Scientist: The target is a CheY-like chemotaxis protein from Alphaproteobacteria, or perhaps one domain of it, and the binder is a minibinder of 65 residues.
Target sequence: MLIIEDEPRIALMIQDALEEVGATSFSFALTENEAVQMAEVQRPAVISADVQLLEGTGPAAVERIYAALGRIPAMFVTGNPDMCEPSYGCEILEKPVTLHQIQAAFERIAPAEVLQAIFKAASGPA
Starting binder sequence: NHLPIKTQIMVNFFKRVIITVVEEIVSGENLDDARFMIKRSLRSEEYRELLPLARPSLIEDAKNQ

A model of the two together, with the target as the first chain:
């Protein structure tokens, strides 16, 4: 999973929330350019992006990733929920966000094979 | 001697974490946030491999003054 976020507390909070539901393999990027480079090196299964970055924007980073690698499920964290384009696999979270909102959005957008791998790893009771 | 691009980008992120933690400790304003970021970063196996380069102990020991 790739977290595109220039506020490290928020990035680590997103990682913490998603680890609770069983996600693994986290990468981080502070800028639009770094996000594109990281995705090209290791294609993420899911993207979490802030809308505004120190350098560039999350939507621009995701658009460039899509151009290079094809569509990847994404969630955006924003003060303006109308910023995400109408495409499948896009989820919009309005700041301030909670751990539950992050987890619920991930479960809605993550590929079925990712969710099944997570449930399989966590399924001591099942 | 060049770092892989993934490593370079991850190092940039953890440098930002360290800078933010130091600023919060020095200001004294957000010590719980600083504490969270330190503990969370140390759980990452990749960050632990970068730890000698990042010198995170400076955050806890040097700022007790």
């Amino acid at each position: 999973m790739l977290i595109i976020e220039d506020e490290p507390r928020i990035a680590l909070m997103i990682q913490d929330a998603l680890e609770e539901v069983g996600a693994t393999s986290f990468s981080f990027a502070l800028t639009e350019n770094e996000a594109v480079q990281m995705a090209e090196v290791q294609r993420p299964a899911v993207i979490s992006a802030d809308v505004q970055l120190l350098e560039g924007t999350g939507p621009a980073a995701v658009e460039r990733i899509y151009a290079a690698l094809g569509r990847i499920p994404a969630m955006f964290v924003t003060g303006n929920p109308d910023m995400c384009e109408p495409s499948y696999g896009c989820e919009i979270l309005e700041k301030p966000v909670t751990l539950h909102q992050i987890q619920a959005a991930f479960e809605r957008i993550a590929p079925a094979e990712v969710l099944q791998a997570i449930f399989k790893a966590a399924s001591g009771p099942a | 001697n060049h770092l892989p691009i993934k490593t370079q980008i991850m190092v940039n992120f953890f440098k930002r974490v360290i800078i933010t933690v130091v600023e919060e400790i020095v200001s004294g304003e957000n010590l719980d946030d600083a504490r969270f970021m330190i503990k969370r970063s140390l759980r990452s196996e990749e960050y632990r491999e970068l730890l000698p380069l990042a010198r995170p102990s400076l955050i806890e020991d040097a700022k007790n003054q």
How does the starting design sit?

Colleague: Two binder helices do most of the work. On helix 1, I5 and I9 lie against the target's Q37 and V41, and A29, E34, Q37 and M38, respectively. M10 rests on the target's S27, F28 and M38, and F13 reaches P8, A11, L12, F28 and L30. On helix 2, F36, M37 and R40 gather around the target's L12, while D33 pairs with its R9, and R40 and R43 pair with its acids. All of this is computed, structures and outcomes alike; nothing has been measured, and the predictions may be wrong.

Scientist: The first step is M10->L/R16->Q/F36->H/R40->W. What do those four side chains touch?

Colleague: M10 covers the target's S27, F28 and M38, and R16 lies along P8 and L30. F36 sits on L12 and M13. R40 packs against L12, Q15 and D16 and forms salt bridges with D16 and E19. With all four replaced, the design ranks lower, so the starting design remains the working design. The variant has no reliable predicted placement, so there are no new contacts to read. One possible factor is the lost positive charge at 16 and 40, but four replacements together can't be separated.

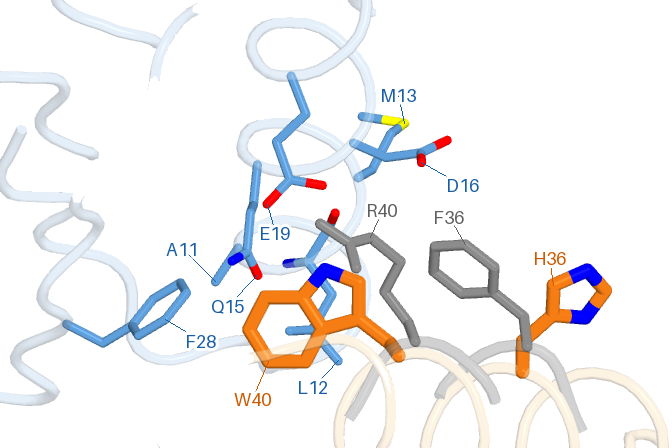
R40->W and F36->H, with the old side chains in gray, the new ones in orange and the target's A11, L12, M13, Q15, D16, E19 and F28 in blue, the variant laid onto the earlier pose. These views use one predicted model apiece and draw its polar contacts as dashes; the text counts only contacts that most of the models share.

Scientist: Next is L3->S/R40->Q. L3 is in the loop before helix 1 and has no steady contact, while R40 still has its packing and its two salt bridges.

Colleague: Predicted binding is improved, and both replacements carry forward. Q40 keeps its packing on the target's L12 and D16 but gives up the charge pairs. S3 only grazes the target's V41, and the binder's E46, on helix 3, gains a hydrogen bond to Q15. Perhaps a neutral side chain pays less than arginine to leave water, though L3->S may deserve some or all of the credit.

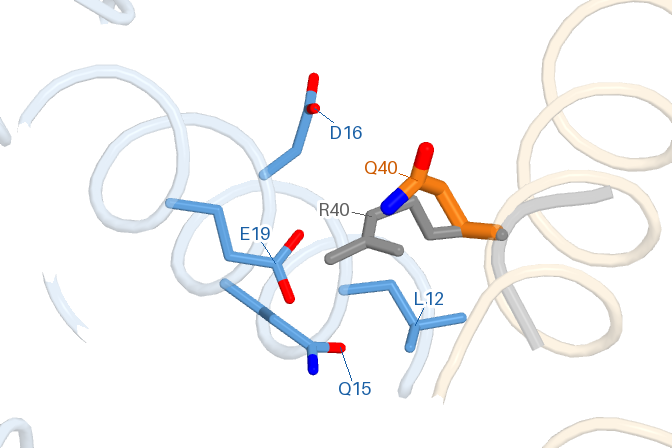
R40->Q, with the target's L12, Q15, D16 and E19.

Scientist: The following step is D33->E/Q40->F. D33 packs on the target's R9 and forms a salt bridge with it; Q40 lies on L12 and D16. One replacement keeps a charge, and the other trades a polar side chain for an aromatic one.

Colleague: The result is far inferior by the score, and the working design keeps D33 and Q40. No dependable pose comes with it, so the contacts don't explain the drop. Glutamate keeps aspartate's charge but is longer, which might disturb the pairing with R9. Neither replacement can be blamed on its own.

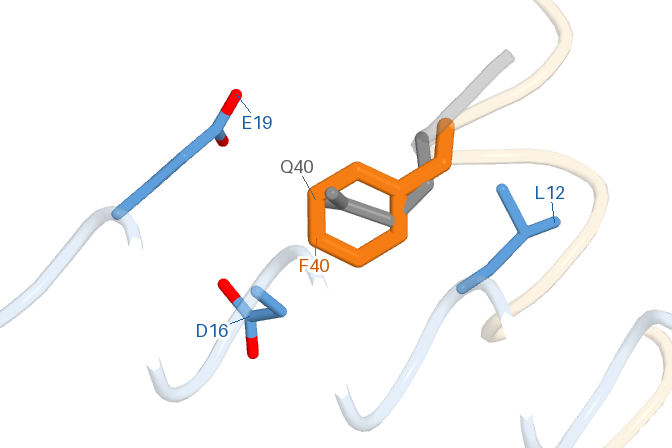
Q40->F, with the target's L12, D16 and E19.

Scientist: Now a single replacement on helix 1, V17->F. What is V17 doing?

Colleague: It packs on the target's P8 and L12, a small nonpolar side chain against two nonpolar neighbors. With phenylalanine there, predicted affinity decreases sharply, and V17 stays. The prediction gives no trustworthy placement for F17. The bulkier ring may simply lack room in this version of the binder, but that is a guess.

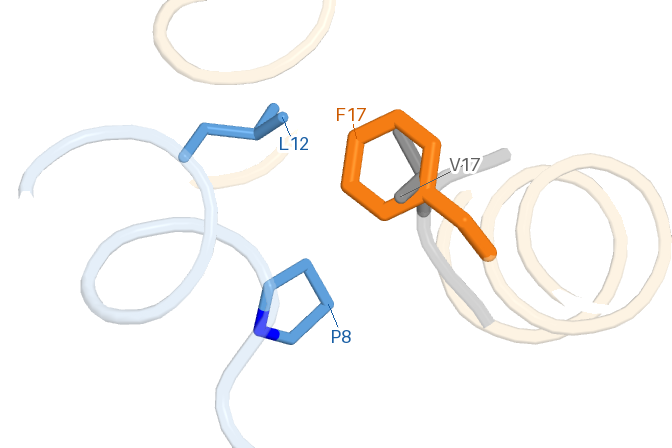
V17->F, with the target's P8 and L12.

Scientist: On helix 2, the next step is F36->W/S41->V. F36 packs on the target's L12, M13 and D16, and S41 just brushes L12.

Colleague: This version ranks higher, so W36 and V41 join the working design. W36 holds on to L12 and M13 and adds R9, while losing D16. The binder's V41 touches L12 as lightly as the serine did. Elsewhere, F13 loses P8 and Q40 loses D16. Tryptophan's larger aromatic surface could be the benefit, though the two replacements were not tried apart.

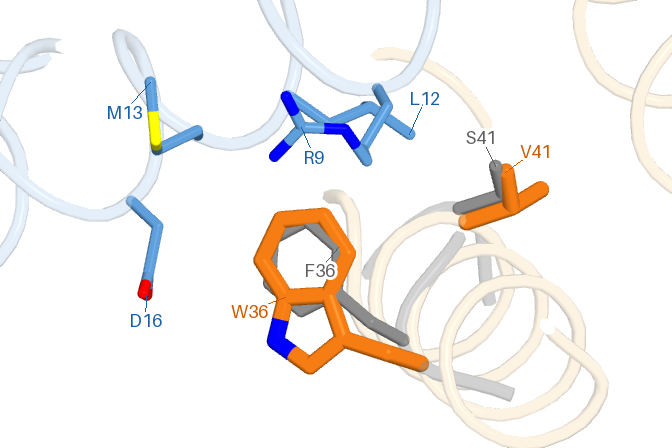
F36->W and S41->V, with the target's R9, L12, M13 and D16.

Scientist: Then M10->F/R43->M. M10 still sits on the target's S27, F28 and M38, and R43 forms salt bridges with D16 and E19.

Colleague: The predicted effect is negative, and both old residues are kept. F10 packs only on F28, and M43 has no steady contact. There are small gains, with F13 reaching P8 and the binder's V41 settling on L12, but V17 loses L12 and M37 loses P8. The binder's E46 also no longer sits near the like-charged E19. The likely cost is the missing charge pairs, the thinner cover around M38, or both.

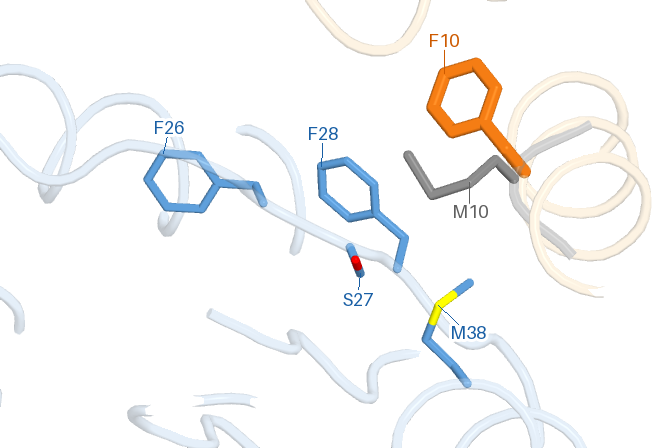
M10->F, with the target's F26, S27, F28 and M38.

Scientist: The same two positions change again, as M10->L/R43->Q, from the same working design. So the old contacts are the ones you just described?

Colleague: Yes: S27, F28 and M38 for M10, D16 and E19 for R43. The variant ranks far lower, and the working design is unchanged. It has no reliable pose to inspect. Glutamine is polar but uncharged, so it can't replace arginine's salt bridges, which may matter here. Leucine at 10 could be at fault just as well.

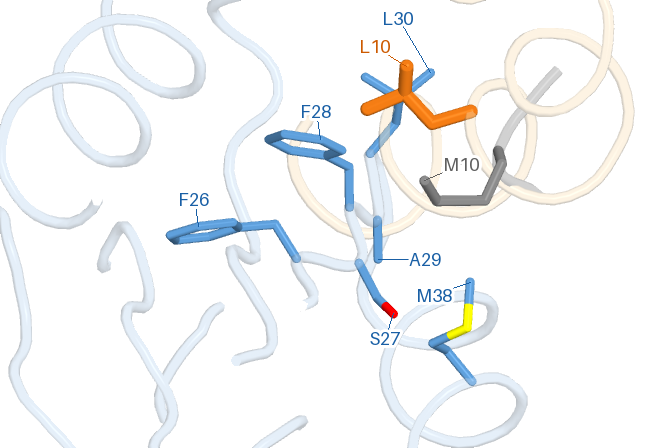
M10->L, with the target's F26, S27, F28, A29, L30 and M38, the variant laid onto the earlier pose.

Scientist: What about T20->I/M37->V, one on each main helix?

Colleague: T20 makes only slight contact with the target's P8. M37 is busier, packing on P8, R9 and L12. Replacing both leaves predicted binding greatly reduced, and neither replacement is kept. Again the modelled placement is too uncertain to read. Valine is smaller than methionine and may cover less of that patch, but T20->I can't be excluded as the cause.

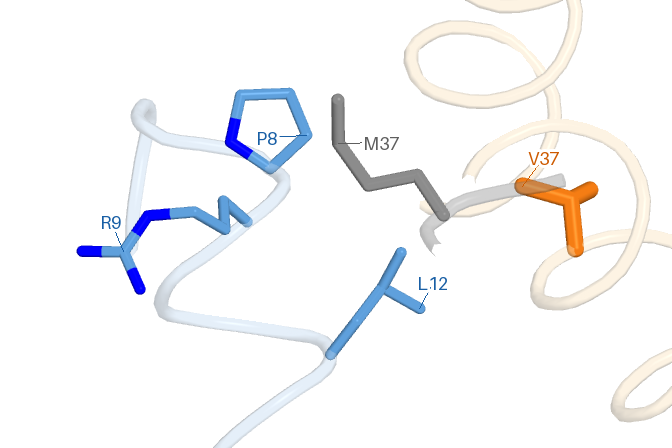
M37->V, with the target's P8, R9 and L12, the variant laid onto the earlier pose.

Scientist: The next step is at the very start of the chain, N1->S. N1 is in the loop and lightly touches the target's V41 and Q42.

Colleague: It is superior by the score, and S1 enters the working design. As the only replacement, it gets the credit, yet S1 makes no steady contact with the target at all. The contacts don't explain the gain.

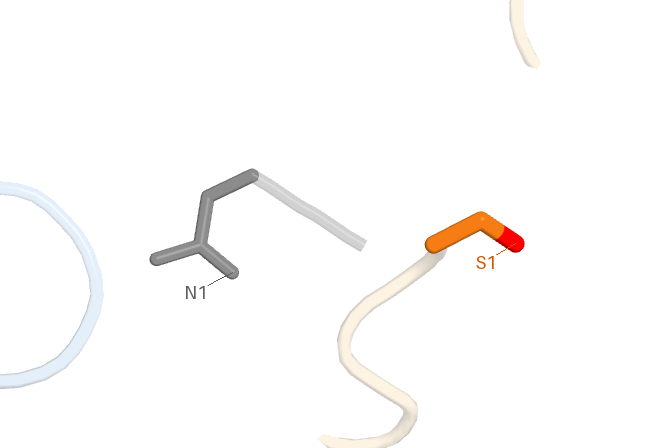
N1->S, with the old binder laid onto the new pose and no target residue close enough to be drawn.

Scientist: Four at once now: S3->L/K6->M/F13->M/E46->N. What is at stake?

Colleague: S3 merely grazes the target's V41. K6 packs on M38 and hydrogen-bonds to Q42. F13 packs on A11, L12 and F28. E46 hydrogen-bonds to Q15 and to the backbone of F26, and packs on F26, although it sits near the like-charged E19. Together the replacements make predicted affinity fall steeply, and all four old residues stay. There is no confident model of the new contacts. Losing an aromatic ring at 13 and charged groups at 6 and 46 could each contribute; the step can't say which does.

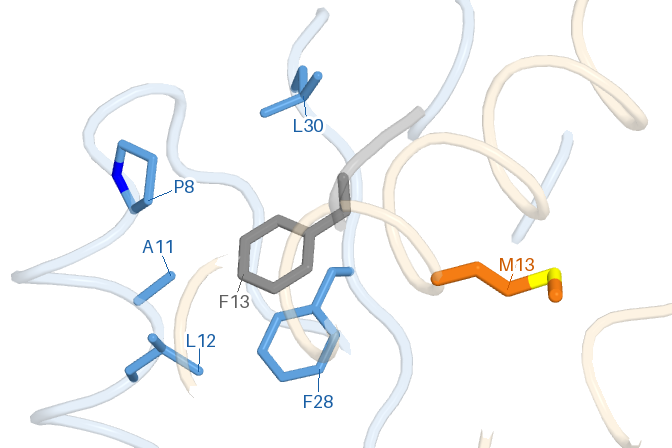
F13->M, with the target's P8, A11, L12, F28 and L30, the variant laid onto the earlier pose.

Scientist: The next step is E24->D/Q40->F/P56->I/A62->K. Position 40 gets phenylalanine again, in different company.

Colleague: Q40 now packs on the target's L12 alone, and E24, P56 and A62 have no steady contact. This time the predicted effect is positive, and all four replacements are carried forward. F40 packs on L12, Q15 and D16, and D24 forms a salt bridge with R9. I56 and K62, on helix 3, still touch nothing steadily. F13 regains P8, and Y47 packs on and hydrogen-bonds to Q15, while V17 loses L12, W36 loses M13 and M37 loses P8. The wider aromatic contact at 40 and the new charge pair at 24 are plausible helpers, but the credit is shared. Since Q40->F was also part of a losing step, its value may depend on its surroundings.

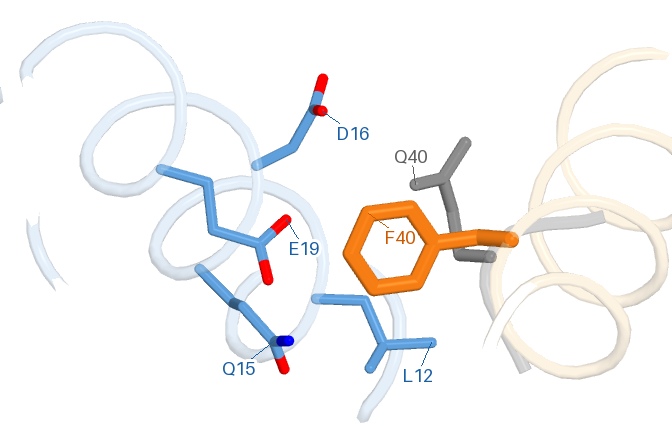
Q40->F, with the target's L12, Q15, D16 and E19.

Scientist: Then S3->P/F40->R. The serine barely reaches the target's V41, and F40 has the contacts you just listed. Arginine would face D16 and E19 again.

Colleague: And it does pair with both, hydrogen-bonds to Q15 and keeps all of the phenylalanine's packing. Even so, the variant ranks far lower, and S3 and F40 stay. P3 loses its predecessor's faint contact, and W36 gains M13. On paper the contacts look richer, so they don't account for the fall, and either replacement could be behind it.

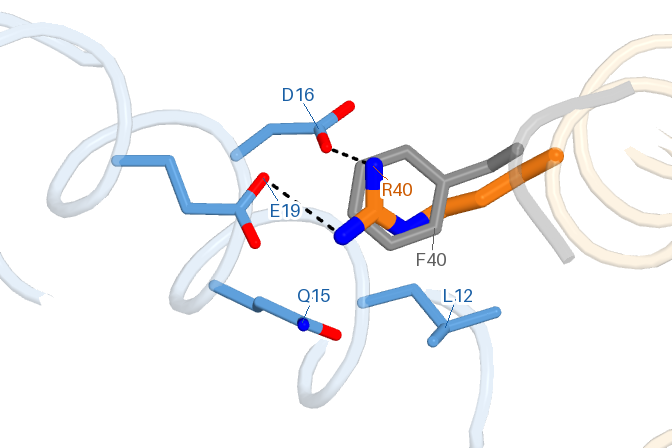
F40->R, with the target's L12, Q15, D16 and E19.

Scientist: So what if F40->R is made alone?

Colleague: F40 again starts from L12, Q15 and D16. Predicted binding is greatly reduced, and F40 stays. Here the cause is isolated: arginine at 40 is enough for a large drop. R40 forms salt bridges with D16 and E19 and hydrogen-bonds to Q15, but it packs only on Q15. V17 gains L12 and W36 gains M13, while F13 loses P8. The new charge pairs probably don't repay the cost of taking arginine out of water and giving up the aromatic contact.

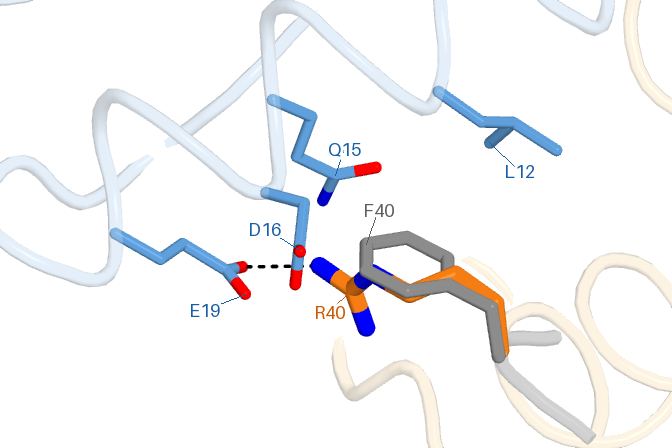
F40->R as a single replacement, with the target's L12, Q15, D16 and E19.

Scientist: The next step returns to helix 1 with M10->R/V41->I. M10 still covers the target's S27, F28 and M38, and the binder's V41 only skims L12.

Colleague: The variant is far inferior by the score, so M10 and V41 remain. R10 hardly reaches M38 and loses S27 and F28, and I41 has no steady contact. Around them, I5 trades the target's V41 for Q37, K6 gains V41, V17 gains L12 and F13 loses P8. A charged side chain is probably a poor match for the nonpolar F28 and M38, though V41->I is not cleared.

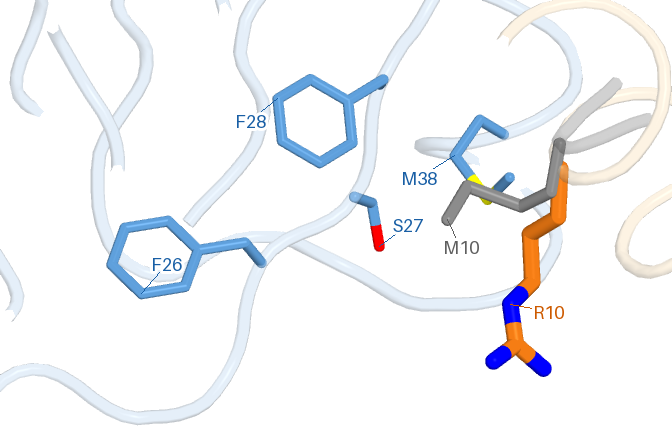
M10->R, with the target's F26, S27, F28 and M38.

Scientist: And W36->F/F40->R? W36 packs on the target's L12 and D16, beside F40 on L12, Q15 and D16.

Colleague: Predicted affinity decreases by a wide margin, and the working design holds. F36 packs on L12, M13 and D16. R40 packs on L12 and Q15, hydrogen-bonds to Q15 and forms salt bridges with D16 and E19. V17 gains L12, M37 gains P8 and Y47 loses its packing on Q15. Since F40->R alone already brings a large drop, this step says little about W36->F.

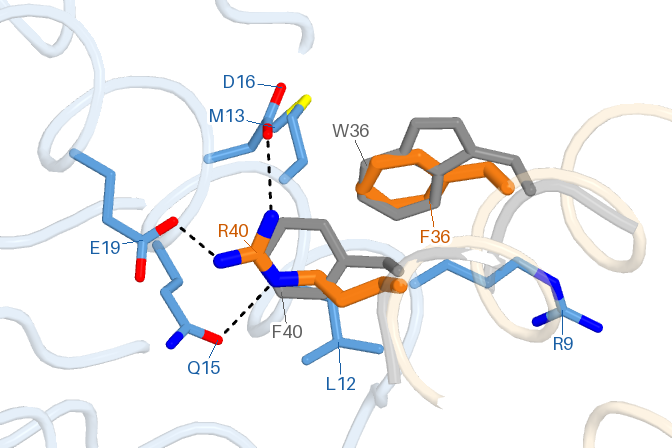
F40->R and W36->F, with the target's R9, L12, M13, Q15, D16 and E19.

Scientist: Now H2->P/V17->F. H2 is in the loop with no steady contact, and V17 now has only a light touch on the target's P8.

Colleague: This one ranks higher, and both replacements are carried forward. F17 packs on P8 and L12, and P2 still touches nothing steadily. R16 gains a hydrogen bond to the backbone of D6, the binder's V41 packs on L12, and F13 loses L30. The larger ring probably covers the nonpolar P8 and L12 better than valine did. The same V17->F lost badly on its own in an earlier working design, so either the changed surroundings or H2->P may matter.

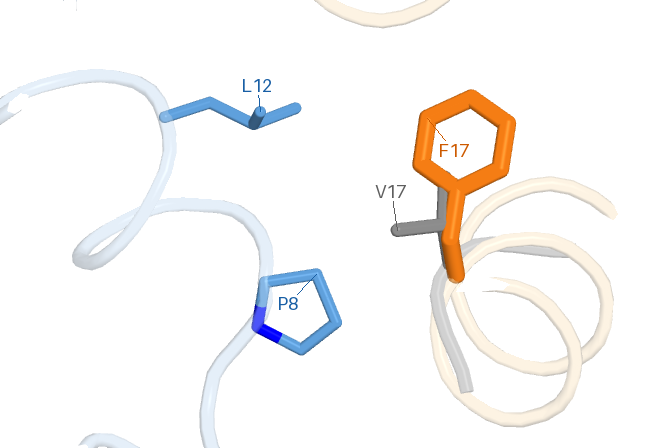
V17->F, with the target's P8 and L12.

Scientist: Where does that leave the design?

Colleague: This is the best of the whole series, and it ranks far higher than the starting design, with a confident predicted interface.
Final binder sequence: SPSPIKTQIMVNFFKRFIITVVEDIVSGENLDDARWMIKFVLRSEEYRELLPLARISLIEDKKNQ

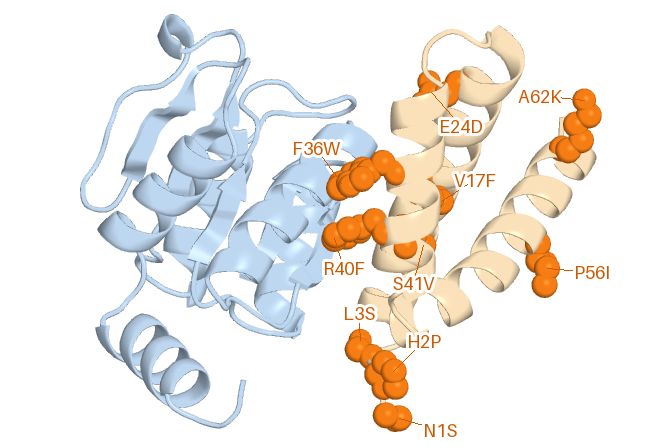
The whole final complex, with the target in pale blue, the binder in pale orange and the side chains that differ from the start as orange spheres.

Scientist: What does this target want from a binder, then?

Colleague: The predictions favor a nonpolar, largely aromatic face centered on the target's L12. F13, F17, W36, M37, F40 and V41 all pack there in the final model, and F13 and F17 also cover P8. Position 40 gives the firmest lesson: keep phenylalanine in this final setting and avoid arginine, however attractive D16 and E19 look. At 17, phenylalanine is favored only in the later design, so retest it whenever its neighbors change.

At 10, methionine suits S27, F28 and M38. Leucine, phenylalanine and arginine all came with lower rankings, though never alone. I9 lies beside it on A29, E34, Q37 and M38 and was never varied.

Charge seems most useful at the edge. D33 and D24 both pair with R9, so acids fit there; D33->E appeared only in a losing pair. R43 paired with D16 and E19 in earlier models, and both steps that removed it lost, but each also changed M10, and the final interface no longer shows that contact. Its value is open.

Finally, don't judge by contacts alone. N1->S helped in the predictions while touching nothing, and F40->R hurt while gaining salt bridges.